# Design review: a nanobody against the HigA family antidote

The starting design is a nanobody that lays its CDR2 and CDR3 loops across helices and loops of a HigA family addiction module antidote from Pseudomonadota. All structures, and all judgments of whether binding rises, falls or holds, are computed rather than measured.

Target: MSNSLIIKTITEDTTMMHSYPHPGEILKETVFTPLHLSVTDAAERLSMSRVALSRVLNGKAGISPDLALRLEKAGVSTARFWINLQANYDLWLARQHEQPSVRPLQATAA

Starting design: QLQLVESGGGLVQAGGSMRLSCAASGTIGDYAMGWHRQAPGKQRELVARILGRVPIYDDSVKGRFTISRDNTKNTVYLQMNSLKVEDTAVYYCAALNLLTADDPNKFDYWGQGTQVTVSS

This is the structural model for those sequences.
Amino acid sequence: MSNSLIIKTITEDTTMMHSYPHPGEILKETVFTPLHLSVTDAAERLSMSRVALSRVLNGKAGISPDLALRLEKAGVSTARFWINLQANYDLWLARQHEQPSVRPLQATAA
Amino acid sequence: QLQLVESGGGLVQAGGSMRLSCAASGTIGDYAMGWHRQAPGKQRELVARILGRVPIYDDSVKGRFTISRDNTKNTVYLQMNSLKVEDTAVYYCAALNLLTADDPNKFDYWGQGTQVTVSS
Repeated sequence: MSNSLIIKTITEDTTMMHSYPHPGEILKETVFTPLHLSVTDAAERLSMSRVALSRVLNGKAGISPDLALRLEKAGVSTARFWINLQANYDLWLARQHEQPSVRPLQATAA
Repeated sequence: QLQLVESGGGLVQAGGSMRLSCAASGTIGDYAMGWHRQAPGKQRELVARILGRVPIYDDSVKGRFTISRDNTKNTVYLQMNSLKVEDTAVYYCAALNLLTADDPNKFDYWGQGTQVTVSS
């Protein structure tokens, strides 16, 4: 038996465990709460349905590139900030699941 | 040009608690604030950040450390509980302007750091 210690811990149920905040919560707490925005009024100003905006703020939908651009036009950070924030969450979520075996693409160039 | 100054570091026994403070030279309401640390021979790593009132923690400190901010005092804090020897590092305060940033992971302003040493 090898003396090598291999410690692998994979947790498969992580998005609802509060380890990483949904981008919608960040949007709510950095923009809506400080400005005292109503969802109805903000949705109208962002040219989107109240239901669509509510889903984002409640963590039921991501921040789309369209929404990121509208937030930038509305003067709240940059579109790239929101896109990257969503990407951070999406990548963190994907890391909570074990990936299948993958072979290197570069090794085929020999 | 925001300047950040950390304080509160020092020597503490494992299992103990310590609170770090970071004083900013100006208003921080529009900034995400964060704490990073760098242990000897290691790369600097994120410990915690706070965007508005929303904290994000590295898994190694979650449940033990608490980031908080007082915008009226232009100060951010890191309460560190249940300290371990592996928490020994220089701790840096950092800030990111939420109005202009493109990358929520790339902090623009940094303090000089405060040493935290956890003895066994």

Numbering is sequential along each chain, not an antibody scheme. CDR2 covers target Tyr20, Pro21, Glu25 and Ile26 and forms a salt bridge with target Glu29. CDR3 rests against target Phe81, with hydrogen bonds spread from target Ser77 to Asn88. Every substitution is in the binder.

## 1. I56V and D103K

Ile56 in CDR2 rests on target Tyr20 and Pro21, while Asp103 in CDR3 grazes target Asn84. With both substitutions in place, predicted affinity is far lower. No reliable pose emerges, so either the smaller side chain or the charge reversal could be responsible.

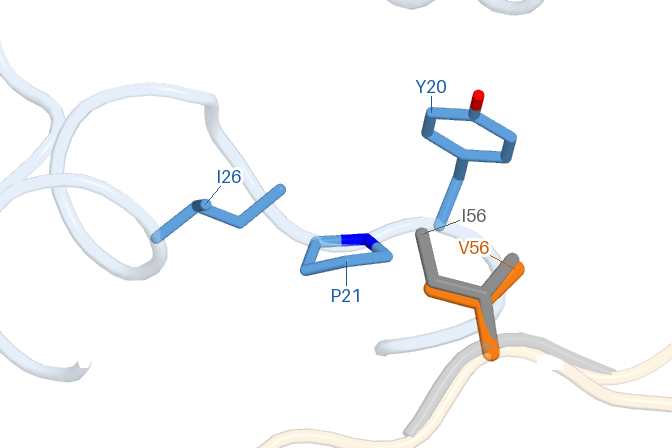
I56V overlaid on the earlier pose, with the old side chain gray, the new one orange, and target Tyr20, Pro21 and Ile26 blue. Here and below, any dashes link polar atoms that lie close in one sampled model; the description keeps to bonds found in a majority of the models.

## 2. V54R and T100S

Val54 nestles among target Pro21, Glu25, Ile26 and Glu29, and Thr100 brushes target Thr78. The computed verdict is that the pair destabilizes binding. The mutant cannot be placed with confidence. Despite the nearby glutamates, arginine may be too long for this niche.

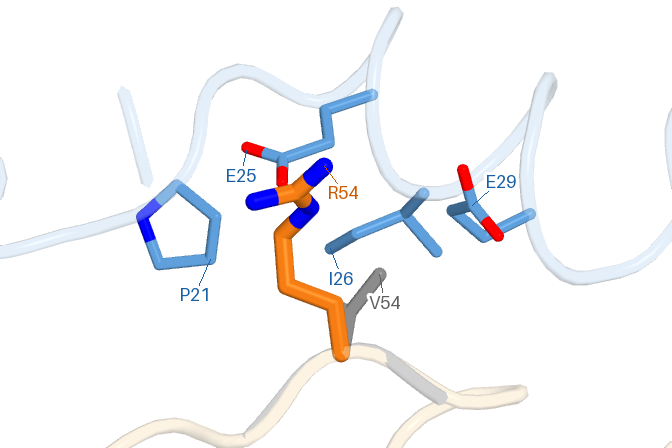
V54R overlaid on the earlier pose, with target Pro21, Glu25, Ile26 and Glu29.

## 3. L99H and D102E

Leu99 skims target Ser77 and Thr78. Asp102 hydrogen-bonds to target Thr78, leans on Arg80, and makes backbone hydrogen bonds with Phe81 and Asn84. Carrying these substitutions, the modelled complex appears more stable than the starting one, and both are kept.

Glu102 retains the backbone bonds but trades the bond to target Thr78 for packing. His99 stays peripheral, and binder Ala101 gains contact with target Phe81, suggesting a better-seated loop.

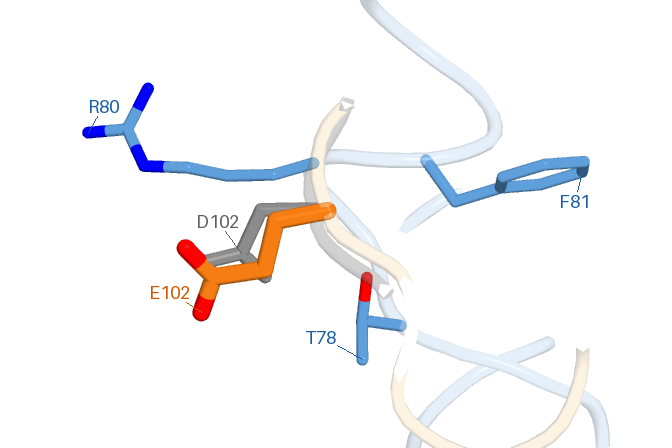
D102E with target Thr78, Arg80 and Phe81.

## 4. R53Y, E102M and P104Y

Arg53 pairs with target Glu29, Glu102 lies against target Thr78 and Arg80, and Pro104 sits on target Phe81, Asn84 and Leu85. This mutant is predicted to bind far worse than the best design so far. It has no dependable pose, plausibly because a salt bridge, an acid and a loop-stiffening proline disappear together.

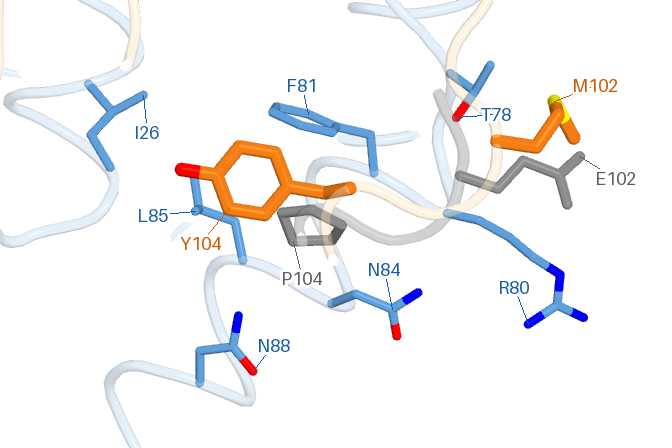
P104Y and E102M overlaid on the earlier pose, near target Arg80, Phe81, Asn84 and Leu85.

## 5. I56T, T100S and N105S

Ile56 covers target Tyr20 and Pro21, Thr100 grazes target Thr78, and Asn105 hydrogen-bonds to target Asn88. Relative to the best design so far, the trio is predicted to disfavor complex formation.

The binder shifts, putting Thr56 against target Met17 and Pro21. New contacts from binder Leu46 and Tyr57 to target Met17 and His18 apparently fail to repay those lost at target Tyr20 and Asn88.

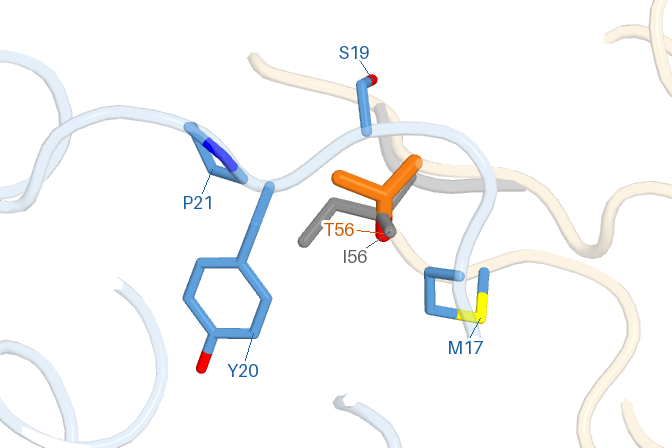
I56T with target Met17, Ser19, Tyr20 and Pro21, the old binder overlaid on the new pose.

## 6. I56R and D103L

Ile56 contacts the rings of target Tyr20 and Pro21, whereas Asp103 hardly reaches target Asn84. Once both are replaced, expected affinity drops sharply. No trustworthy pose results. Arginine may crowd the rings, or the loop may need its aspartate.

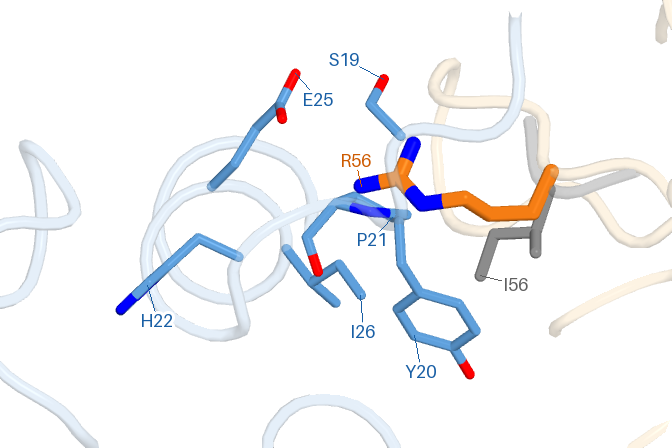
I56R overlaid on the earlier pose, near target Tyr20, Pro21, His22 and Glu25.

## 7. E102R and N105S

Glu102 lies beside target Arg80, and Asn105 bonds to target Asn88. The prediction here is strongly destabilizing for binding. The pose is uncertain, but repulsion between arginines and a lost hydrogen bond are plausible causes.

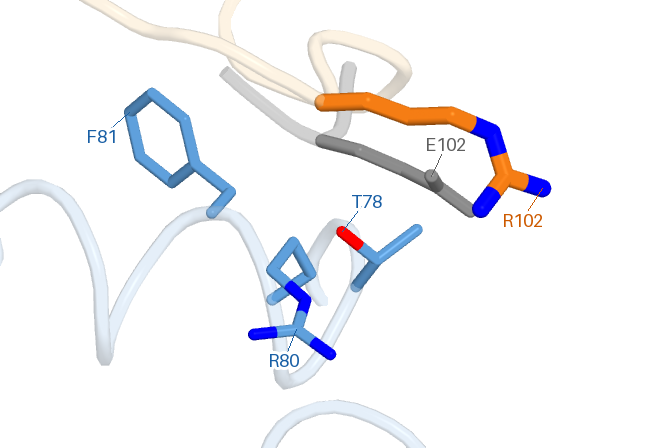
E102R with target Thr78, Arg80 and Phe81.

## 8. A101V and N105Q

Ala101 touches target Phe81 and makes a backbone hydrogen bond to Thr78, while Asn105 engages target Asn88. With this pair, the computed complex looks far less stable than the best design so far. No convincing pose is found. Both side chains grow, which may overfill a close fit.

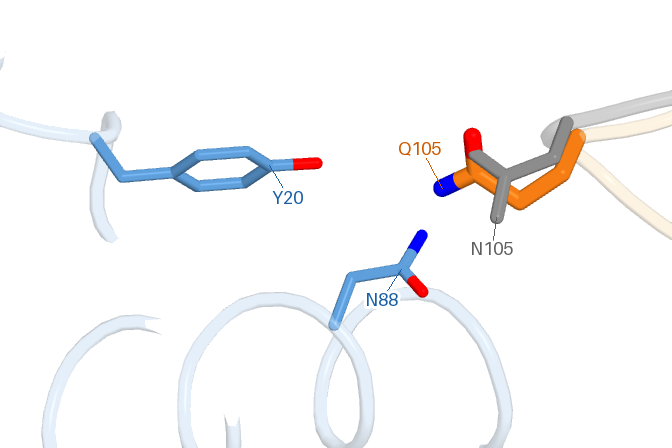
N105Q overlaid on the earlier pose, with target Tyr20 and Asn88.

## 9. L51S and L98T

Leu51 presses on target Ile26. Leu98 meets target Phe81 and makes a backbone hydrogen bond to Ser77. Put simply, the mutant is expected to bind much worse. Its placement is unresolved, and the small polar side chains probably sacrifice hydrophobic contact in both loops.

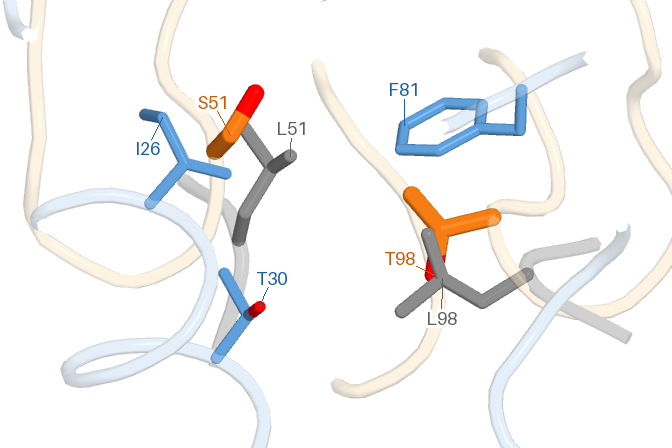
L98T and L51S with target Ile26, Thr30 and Phe81.

## 10. R53G, P104L and K106E

Arg53 bridges to target Glu29, Pro104 fits against target Phe81, Asn84 and Leu85, and Lys106 has no lasting contact. Against the best design so far, these substitutions seem to disfavor binding in the model.

The pose shifts, Gly53 and Glu106 hold nothing steadily, and Leu104 only skims the helix. Hydrogen bonds to target Tyr20 and Asn88 also vanish, so both loops probably loosen.

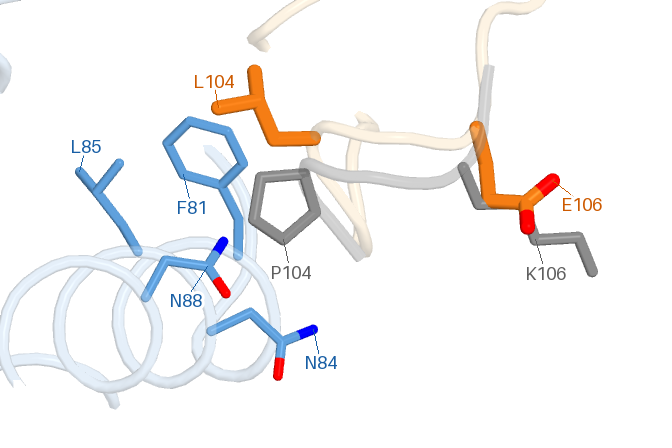
P104L and K106E with target Phe81, Asn84, Leu85 and Asn88.

## 11. A101T and E102R

Ala101 and Glu102 hold CDR3 against target Thr78, Arg80 and Phe81. With both changed, affinity is predicted to be much lower. No reliable pose emerges. Charge repulsion at target Arg80 is again a candidate, though E102R is never tested alone.

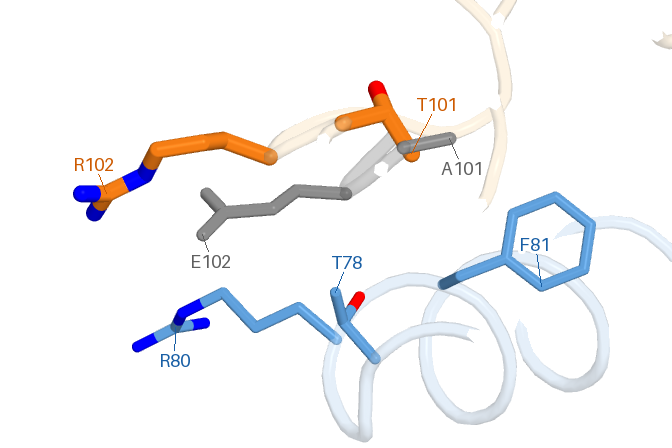
E102R and A101T overlaid on the earlier pose, with target Thr78, Arg80 and Phe81.

## 12. L51F and V54I

Leu51 touches target Ile26, and Val54 at this stage meets target Pro21, Glu25 and Glu29. The computed verdict is stabilizing, and both substitutions are carried forward.

Phe51 spans target Ile26 and Phe81, Ile54 adds target Ile26, and binder Arg53 gains packing and a backbone hydrogen bond with target Glu29. Modestly larger hydrophobic side chains seem to fill spare room.

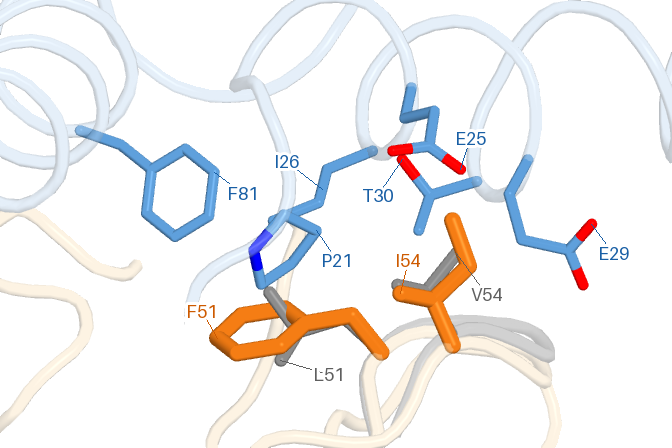
V54I and L51F with target Pro21, Ile26, Glu29 and Phe81.

## 13. I56L, E102W and D103Y

Ile56 lies on target Tyr20 and Pro21, Glu102 engages target Arg80 and Asn84, and Asp103 brushes that asparagine. With all three replaced, the modelled complex appears far less stable than the best design so far. There is no dependable pose. Adjacent bulky aromatics may distort CDR3.

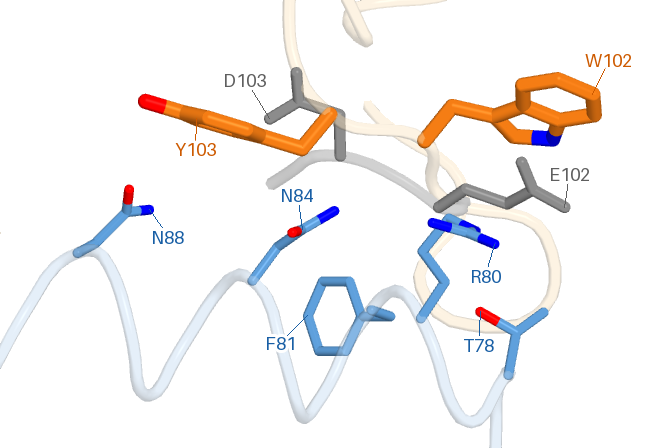
E102W and D103Y overlaid on the earlier pose, near target Arg80, Phe81 and Asn84.

## 14. F51I and G52R

Phe51 reaches target Ile26 and Phe81, while Gly52 grazes target Glu29 and Thr30. This mutant is predicted to bind far worse.

Ile51 keeps only target Ile26, and Arg52 reaches target Thr30 and Pro34. Binder Leu98 loses target Thr30, and Arg53 loses its backbone bond to target Glu29. The new arginine may displace more useful contacts than it adds.

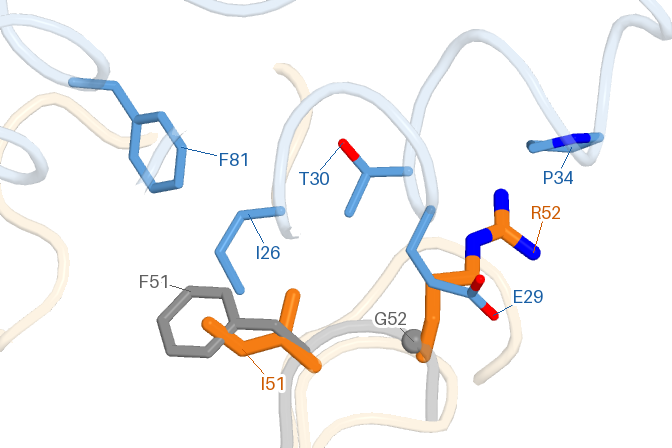
F51I and G52R with target Ile26, Glu29, Thr30, Pro34 and Phe81.

## 15. E102D and N105D

Glu102 contacts target Arg80 and Asn84, and Asn105 bonds to target Asn88. Relative to the best design so far, predicted complex formation is about unchanged, and the pair is not adopted.

Asp102 gains hydrogen bonds with target Thr78 and Phe81, Asp105 keeps the bond to target Asn88, and binder Ala101 loses target Phe81. Gains and losses may cancel.

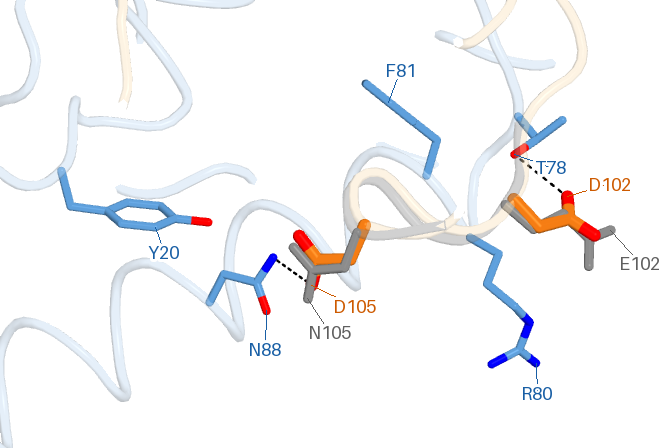
E102D and N105D with target Thr78, Arg80, Phe81 and Asn88.

## 16. I56E and K106S

Ile56 sits over target Tyr20 and Pro21, and Lys106 has no steady partner. Once these substitutions are in, computed affinity is far lower. The binder adopts a different pose, with Glu56 hydrogen-bonding to target Ser19. A charge is probably costly to bury against the two rings.

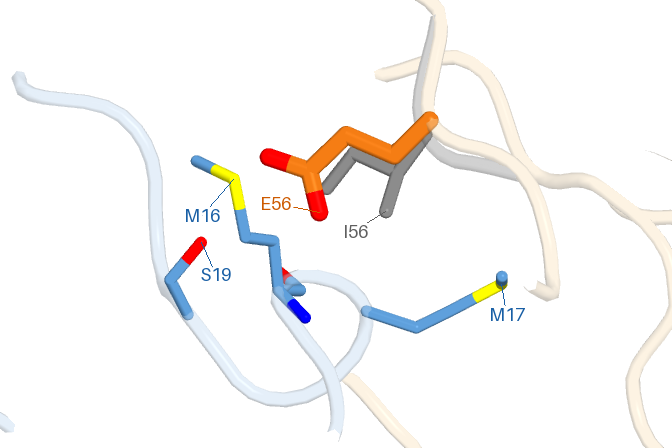
I56E with target Met16, Met17 and Ser19, the old binder overlaid on the new pose.

## 17. R49Q, I56N and L96Y

Arg49, initially bonded to target Tyr20, now lacks a steady contact. Ile56 covers target Tyr20 and Pro21, and Leu96 just reaches target Phe81. The prediction is stabilizing for binding, and all three substitutions are kept.

Gln49 stays unengaged, Asn56 preserves isoleucine's contacts, and Tyr96 settles against target Phe81. Binder Phe51 gains target Pro21 and Leu85, and binder Tyr57 gains target His18. Fuller aromatic packing may explain the gain, but no substitution can be credited alone.

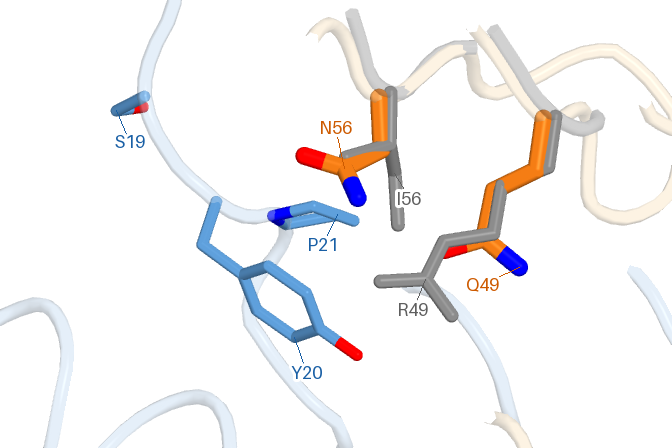
I56N and R49Q with target Ser19, Tyr20 and Pro21.

## 18. I54V, Y57G and N105R

Ile54 fills the niche around target Ile26, Tyr57 leans on target His18, and Asn105 bonds to target Asn88. Carrying these changes, the modelled complex looks much less stable than the best design so far.

In a shifted pose, Val54 loses target Ile26, Gly57 disengages, Arg105 merely grazes target Asn88, and the salt bridge to target Glu29 breaks. The losses probably compound.

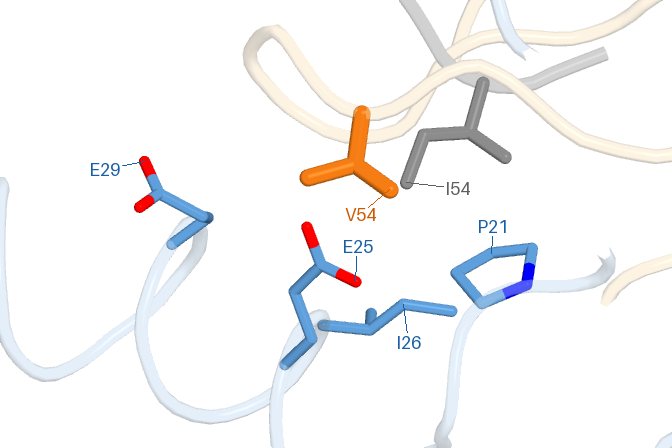
I54V with target Pro21, Glu25, Ile26 and Glu29.

## 19. G52T and N56M

Gly52 lightly touches target Glu29 and Thr30, and Asn56 rests on target Tyr20 and Pro21. This mutant is expected to bind worse.

Met56 keeps the same partners and Thr52 meets target Thr30. However, Phe51 loses target Pro21, Ile54 loses target Ile26, and Arg53 loses its backbone bond to target Glu29. As in mutant 14, a side chain at 52 may unseat its neighbors.

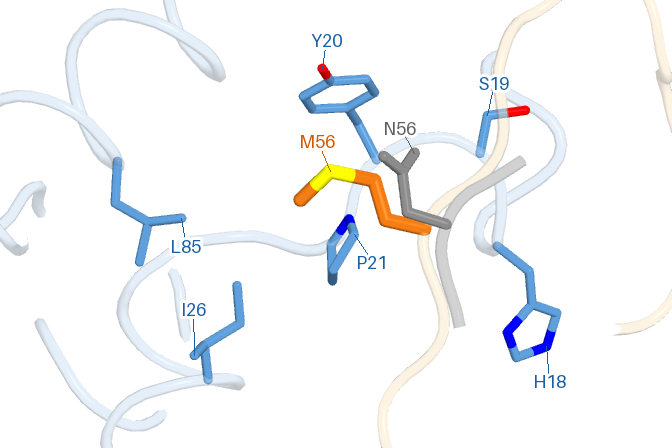
N56M with target His18, Ser19, Tyr20 and Pro21.

## What this target wants from a binder

The best design overall is mutant 17, predicted to bind far better than the start, with a confidently modelled interface. It carries R49Q, L51F, V54I, I56N, L96Y, L99H and D102E.

Final design: QLQLVESGGGLVQAGGSMRLSCAASGTIGDYAMGWHRQAPGKQRELVAQIFGRIPNYDDSVKGRFTISRDNTKNTVYLQMNSLKVEDTAVYYCAAYNLHTAEDPNKFDYWGQGTQVTVSS

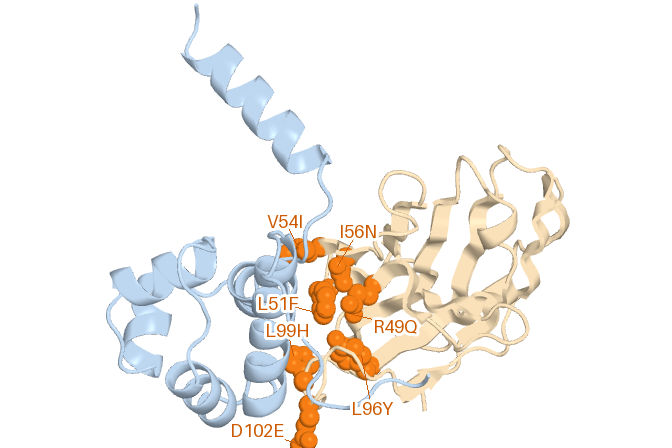
The final complex, target pale blue and binder pale orange, with side chains that differ from the start as orange spheres.

The predictions favor close coverage of target Pro21, Ile26, Phe81 and Leu85, using aromatics at binder positions 51 and 96, isoleucine at 54 and proline at 104. Around this core, they favor Arg53 paired with target Glu29, Tyr57 against target His18, and backbone hydrogen bonds from binder Leu98, Ala101 and Glu102. Either acid suits position 102, beside target Arg80, and asparagine or aspartate at 105 can bond to target Asn88.

Position 56 accepts isoleucine or asparagine against target Tyr20 and Pro21, so fit seems to matter more than hydrophobicity. The predictions discourage charge at 56, arginine at 54, any side chain at 52, larger residues at 101 or 105, and losing the acid at 102 or 103. Because every mutant combines substitutions, each single-position preference remains an inference.